Designing a nanobody against a DUF2190 family protein

How does a binder grip a surface that offers few large hydrophobic side chains? This site on a DUF2190 family protein is mostly small and polar residues, exposed backbone and acidic groups, all of which water solvates well. Every structure and outcome here is computed, and none is measured.

Target sequence: MATLTVQQTSLTGLNPAFGAAAAGGDEFVNSGKAVLYVKNGSAGAVTVTVNSQTACNYGFDHDAEVSVPASGERVIGPFPKSRFDDAAGKVQVTYSGVTSVTVAVLEVA

Starting nanobody: QVQLVESGGGLAQAGGSLRLSCAASGRTDSDFSYAWFRQPPGKEREFVAAGYFKYDYTYYADSVKGRFTISRDNAKNTVYLQMNSLKPEDTAVYYCAARRGGISDKEHLWAYWGQGTQVTVSS

Backbone model:
Amino acid sequence: MATLTVQQTSLTGLNPAFGAAAAGGDEFVNSGKAVLYVKNGSAGAVTVTVNSQTACNYGFDHDAEVSVPASGERVIGPFPKSRFDDAAGKVQVTYSGVTSVTVAVLEVA
Amino acid sequence: QVQLVESGGGLAQAGGSLRLSCAASGRTDSDFSYAWFRQPPGKEREFVAAGYFKYDYTYYADSVKGRFTISRDNAKNTVYLQMNSLKPEDTAVYYCAARRGGISDKEHLWAYWGQGTQVTVSS
Repeated sequence: MATLTVQQTSLTGLNPAFGAAAAGGDEFVNSGKAVLYVKNGSAGAVTVTVNSQTACNYGFDHDAEVSVPASGERVIGPFPKSRFDDAAGKVQVTYSGVTSVTVAVLEVA
Repeated sequence: QVQLVESGGGLAQAGGSLRLSCAASGRTDSDFSYAWFRQPPGKEREFVAAGYFKYDYTYYADSVKGRFTISRDNAKNTVYLQMNSLKPEDTAVYYCAARRGGISDKEHLWAYWGQGTQVTVSS
């Protein structure tokens, strides 16, 4: 598990820092404006799951699942706090595999 | 609506082996991940191993890597933990867990839990 830094955009242009997707999943602090940028450098598709959290929901039918094609990328979000925040105000992310998968968390300032 | 029942715990000597089983029943499909967690005496529950078998993807805690193997028998809907080269610090109650989607080492993301099976490793 890794905690990803939320990177702010600006008029001078953010150069996002990408880190390797963590095998045990990733998390980030969510203001409600964060987006997850996923790059898939592998030869196969990777499924990214952003975990849904509610006090009364024992199922995970509300998870966001995104397939990122081979050699492709996706920007996922933003993540409404009421749907995606865990008790600590963080969003939890899991992967179908992490080989050659990199991620960054961005937010409009 | 998923039930998990662990078995195979018991007493072992250091350097020995045990295989734990987790029988899954109810509404499961290939999009489930399965994990083993353990609670050592007087400590908080900790992650051991997980598998997202649809994608042939497994993940191990550093303390068990190379000694423990998680696997699944699709025909029996049973998940196994093969524990080799056991150490006294492996003594714990071992829990099977399940969730839809990928692997997480955070216990609160796992929706379904078994009752646990005791493993005791004597020196």

Numbering runs sequentially along each chain rather than by an antibody scheme. At the start, tyrosines in the binder's CDR2 loop lie against target A23, G24 and S96, while CDR3 reaches target M1, E27, N51, Q92 and T94. Each swap is made in the binder and compared with the working design, the best so far.

Does binding survive R99->N in CDR3 intact? No, it is predicted to weaken greatly. R99 hydrogen-bonds to target N51, whereas the variant has no reliable docked structure. Asparagine can also hydrogen-bond, but may lack the reach or charge needed here.

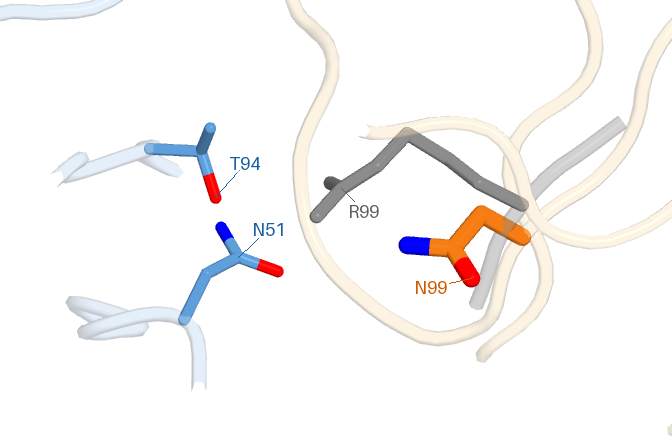
R99->N with target N51 and T94, showing the old side chain in gray, the new in orange and target residues in blue. Throughout, dashed lines are the polar contacts of just the one model drawn; the discussion ignores those that don't recur across predictions.

Do S104->A and H108->R in CDR3 compromise recognition? No, predicted recognition improves greatly. H108 only grazes target D86, but R108 forms salt bridges with D86 and E27, while binder K106 loses its bridge to E27. Position 104 skims target M1, G24 and T94 as before, and binder D105 and L109 gain packing against G24 and M1, respectively. A long cation plausibly suits the acidic pair, though this variant cannot divide the credit. Both swaps enter the working design.

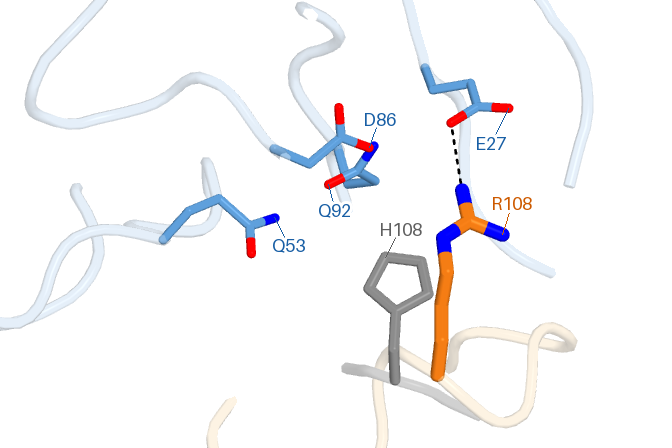
H108->R with target E27, Q53, D86 and Q92.

Does the I103->M variant hold onto the target as well as before? No, its modelled hold is far weaker. Either CDR3 side chain merely brushes target A23–G25, T94 and Y95, but binder Y57 loses its hydrogen bond to the A23 backbone. Branched isoleucine may brace the loop better than flexible methionine.

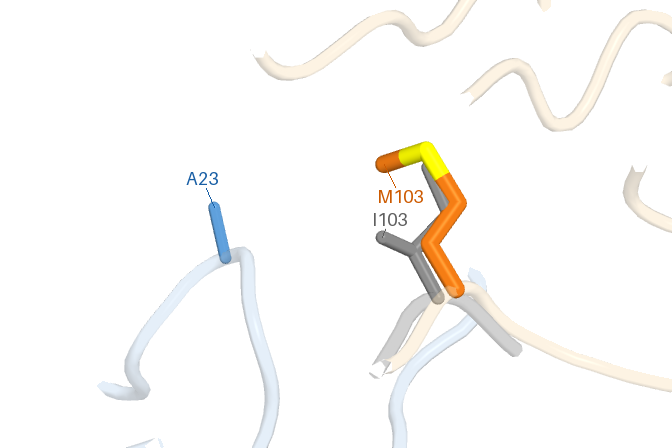
I103->M with target A23.

Would a variant with G102->A and I103->V be preferred for engaging the target? No, the working design is predicted to bind far better. The backbone of G102 hydrogen-bonds to target T94, and the variant cannot be placed with confidence. An added methyl could crowd this close approach, or valine could leave a gap at 103.

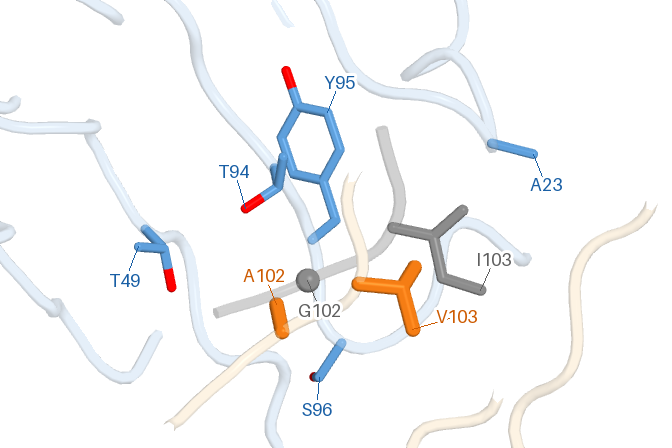
G102->A and I103->V with target A23, T49 and T94–S96.

Is binding up, down or flat after D105->Y? Far down, by prediction. D105, in CDR3, packs against target M1 and G24 and hydrogen-bonds to the backbone of each. No convincing complex emerges with tyrosine, whose ring is probably too bulky for a spot that fits a short polar group.

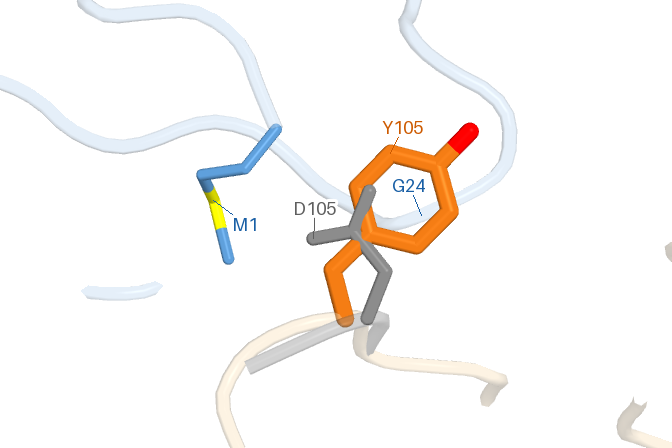
D105->Y with target M1 and G24.

Does binding come through R108->K intact? Yes, it is predicted to stay about level. Lysine keeps the salt bridge to target D86 and gives up E27, which binder K106 takes back, while binder L109 gains packing on target N51. The cations seem able to share the work. The working design keeps arginine.

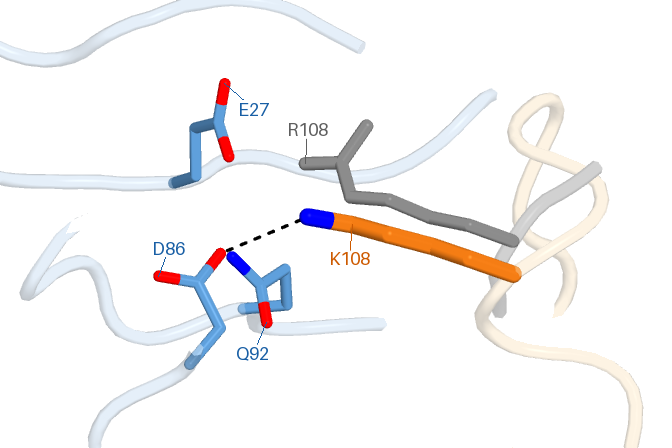
R108->K with target E27, D86 and Q92.

Does Y57->F in CDR2 compromise recognition? No, computed recognition improves. Removing the hydroxyl sacrifices the hydrogen bond to the backbone of target A23, but the ring still packs against A23, S96 and G97 and now reaches V98. Nonpolar fit apparently outweighs a bond that must compete with water. F57 joins the working design.

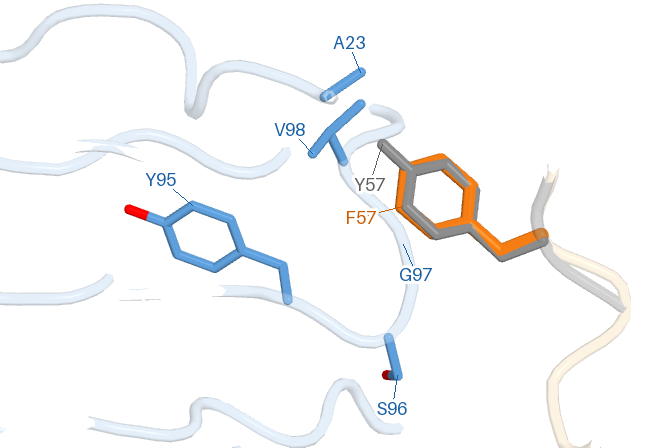
Y57->F with target A23 and Y95–V98.

With Y52->L and Y55->G in CDR2, does the nanobody hold on as well as before? Yes, about as well in the prediction. Leucine takes over Y52's packing against target S96. Glycine loses Y55's packing there and its hydrogen bond to target T47, while binder R99 gains a bond to T94. Neither ring seems essential, but the swaps bring no gain and are not kept.

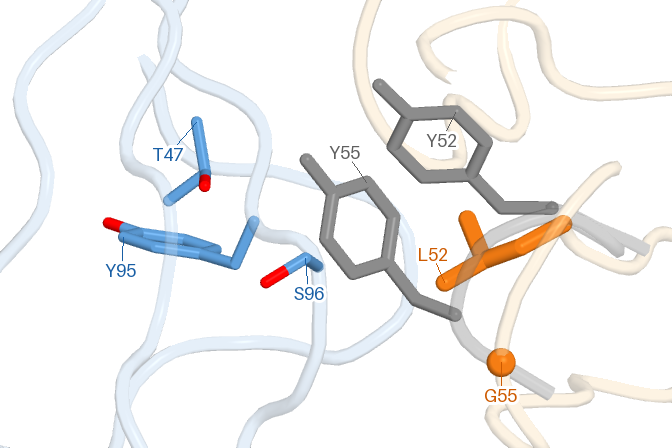
Y52->L and Y55->G with target T47, Y95 and S96.

Would a variant carrying F57->N and R100->K be preferred? No, the working design is expected to bind better. Asparagine trades the ring's packing across target A23 and S96–V98 for a hydrogen bond to the S96 backbone. In CDR3, R100 grazes target D63, and lysine grazes D63 and E65. The lost ring is the likelier cause, though it is not isolated.

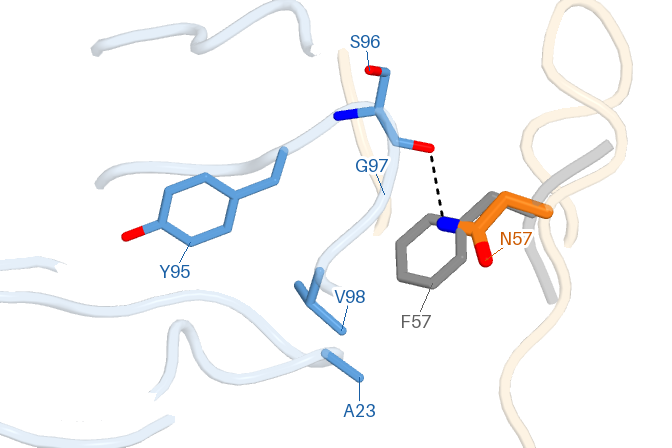
F57->N with target A23 and Y95–V98.

Does A104->G send binding up, down or nowhere? Down, in the model. Glycine still skims target G24 and T94 but no longer M1, and binder L109 also leaves M1. Binder R99 gains interactions with target D63 and T94, R100 bridges to E65, and binder D31 moves away from the like charge of E65, yet these do not compensate. Alanine's methyl may steady the loop against M1.

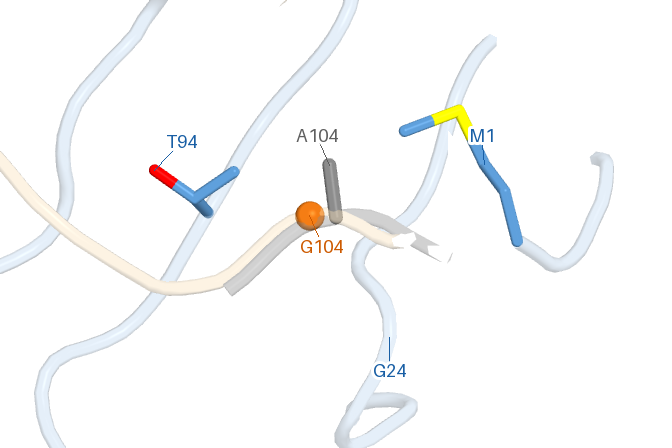
A104->G with target M1, G24 and T94.

Does binding survive F57->D and G102->S intact? No, predicted binding falls sharply, and no dependable pose remains. Aspartate puts a charge where the ring covered target A23 and S96–V98, and serine adds a side chain where the backbone meets target T94. Either could be responsible.

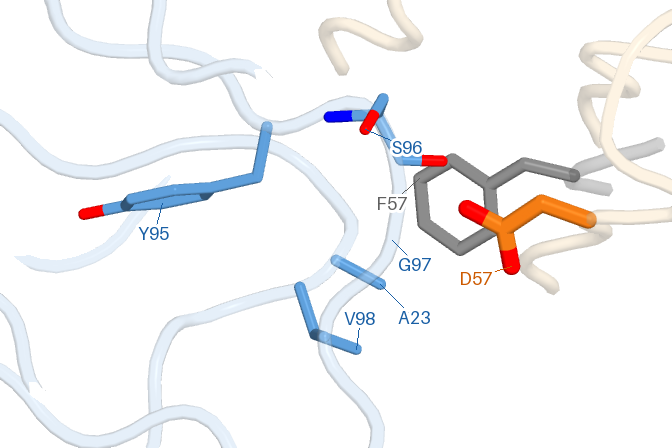
F57->D with target A23 and Y95–V98.

Does R100->N compromise recognition? No, it is essentially unaffected in the prediction. Arginine only grazes target D63, and asparagine grazes D61 and D63. A charge this loosely engaged seems to contribute little, even near acidic residues. R100 stays.

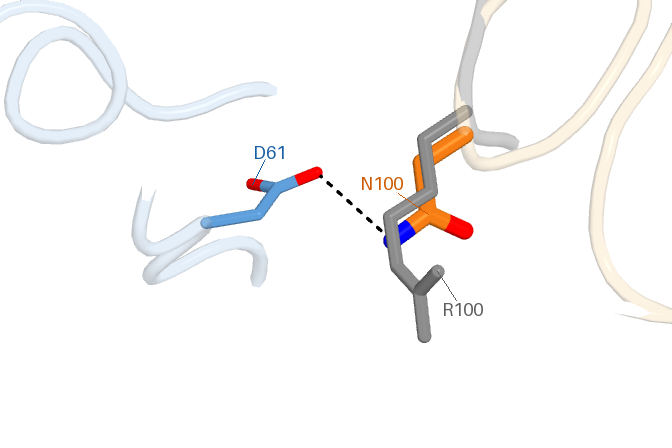
R100->N with target D61.

Does the Y52->R variant hold on as well as before? No, it is predicted to hold far less well. Tyrosine packs against target S96, but with arginine the docking becomes uncertain. Since leucine also packs here, the trouble is probably arginine's charge or length rather than the missing ring.

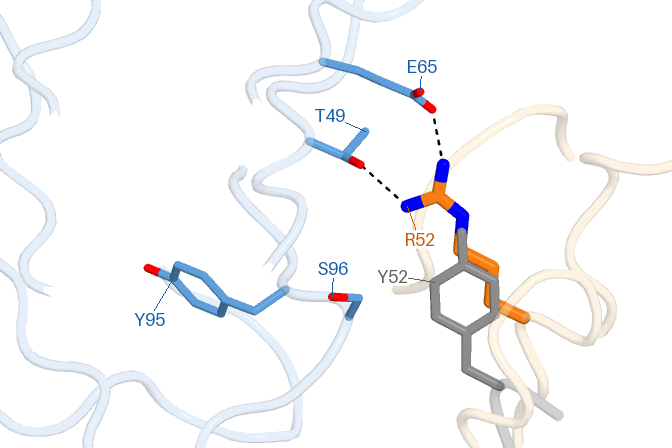
Y52->R with target T49, E65, Y95 and S96.

Would the K106->R variant be preferred? No, neither is predicted to bind noticeably better. Arginine keeps this CDR3 position's packing on target M1 and adds a hydrogen bond to its backbone and a salt bridge with target E27. These may add little because binder R108 already pairs with E27. K106 stays.

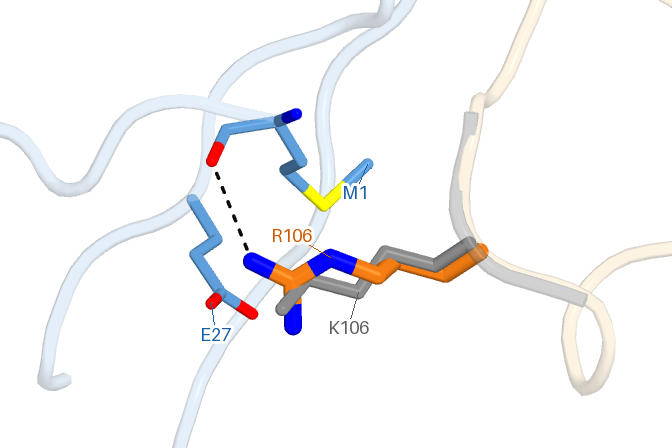
K106->R with target M1 and E27.

Is binding up, down or flat after G101->E and L109->F in CDR3? Steeply down, as modelled. G101 only brushes target T94, whereas glutamate presses against target E65 and lies near D63, both also negative. Binder G102 loses its bond to T94, although R100 gains a bridge to E65 and D31 moves clear of it. Phenylalanine packs on target M1 and Q92 as leucine does, so repulsion and loop distortion from E101 are the stronger suspects.

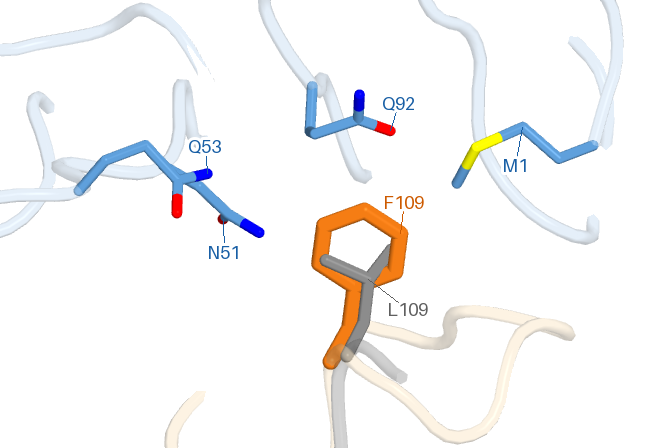
L109->F with target M1, N51, Q53 and Q92.

Does binding come through F57->Y and R108->F intact? No, it is predicted to weaken greatly. Tyrosine keeps the ring's packing and regains the bond to target A23. F108 rests on target Q92 but cannot form salt bridges with E27 and D86. Binder L109 leaves M1, while R99 gains a bond to T94. Tyrosine is already the weaker choice at 57, and the lost charge probably deepens the drop.

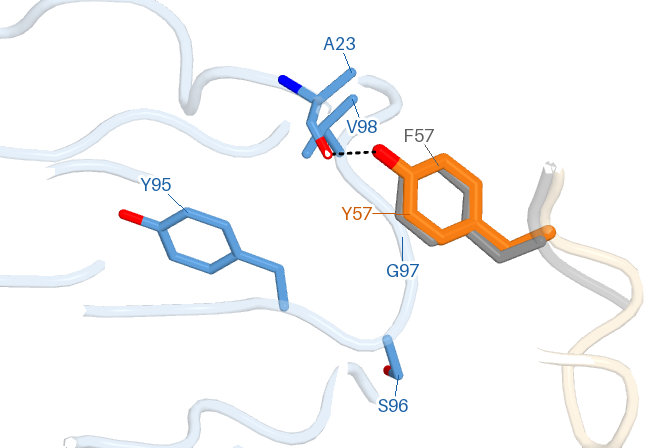
F57->Y with target A23 and Y95–V98.

Do F57->N and I103->M compromise recognition? Yes, computed recognition declines. N57 again trades ring packing for a bond to the backbone of target S96, and M103 makes the same light contacts as isoleucine. Binder Y55, R99 and L109 lose their links to target T47, N51 and M1, respectively, while R99 finds T94 and R100 finds E65. The contacts do not explain why this drop is milder than that of I103->M alone in the earlier design.

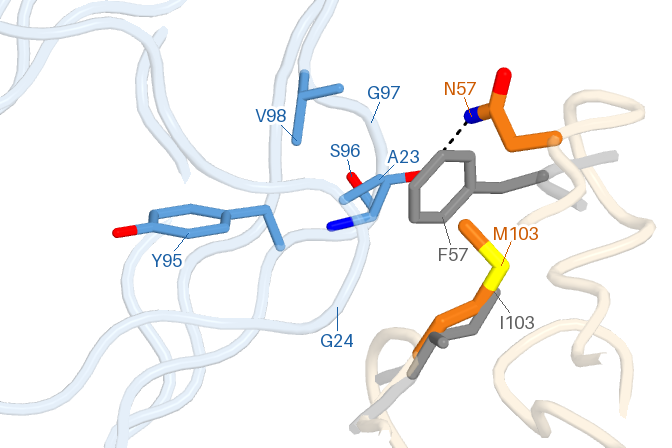
F57->N and I103->M with target A23, G24 and Y95–V98.

With R27->Q and I103->M, does the nanobody hold on as well as before? No, its predicted hold is far weaker, with no trustworthy pose. Binder R27, in CDR1, only grazes target F60 in the working design. Methionine at 103 could account for the decline, leaving glutamine's effect unknown.

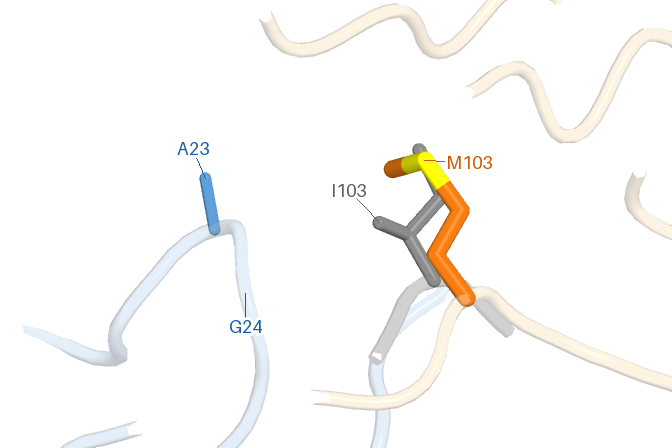
I103->M with target A23 and G24, with the variant laid onto the earlier design's pose.

Would the A104->S variant be preferred? No, the working design is predicted to bind better. Serine skims target M1, G24 and T94 just as alanine does, but binder L109 loses its packing on M1, as it does with glycine at 104. This reversal suggests that alanine's small nonpolar side chain contributes to the earlier gain made alongside H108->R.

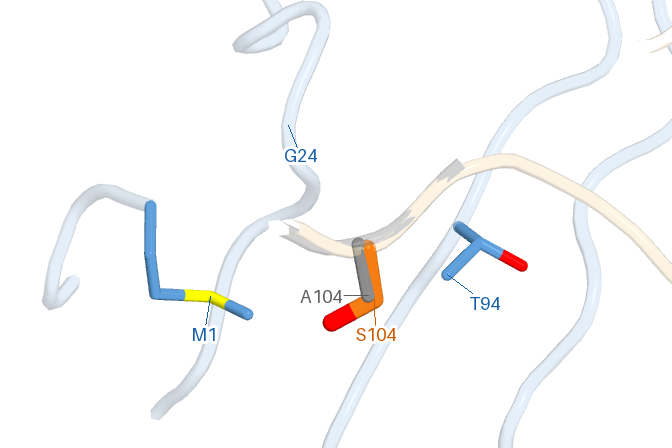
A104->S with target M1, G24 and T94.

The best design overall carries Y57->F, S104->A and H108->R. It is predicted to bind far better than the start, with a confidently modelled interface.

Final nanobody: QVQLVESGGGLAQAGGSLRLSCAASGRTDSDFSYAWFRQPPGKEREFVAAGYFKYDFTYYADSVKGRFTISRDNAKNTVYLQMNSLKPEDTAVYYCAARRGGIADKERLWAYWGQGTQVTVSS

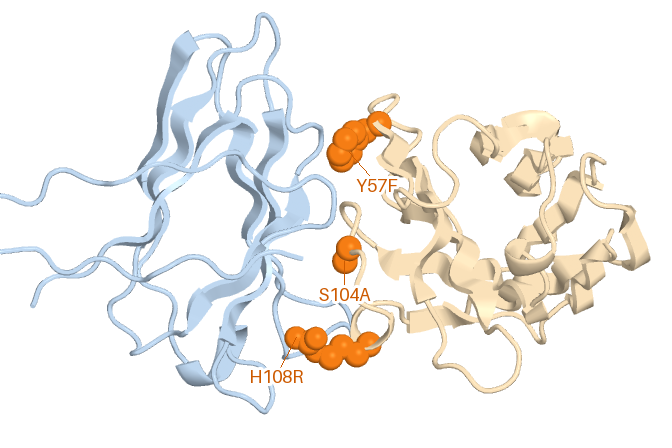
The final complex, with the target pale blue, the binder pale orange and side chains that differ from the start as orange spheres.

What does this target want from a binder? The predictions favor a nonpolar ring at 57 across target A23 and S96–V98, an uncharged packing residue at 52, and arginine or lysine at 108 facing target E27 and D86. In CDR3 they also favor long, cationic R99 near target N51, branched I103, small A104, and short, polar D105 against the backbone of target M1 and G24. The glycines at 101 and 102, beside target T94, are best kept, although they are changed only alongside other swaps. Positions 55, 100 and 106 appear more forgiving.

The predictions discourage arginine at 52, methionine at 103 and a bulky ring at 105 and, less certainly, small polar residues at 57, an acid near target D63 and E65, or loss of the charge at 108. Extra hydrogen bonds and salt bridges do not reliably help, especially when they come at the expense of packing.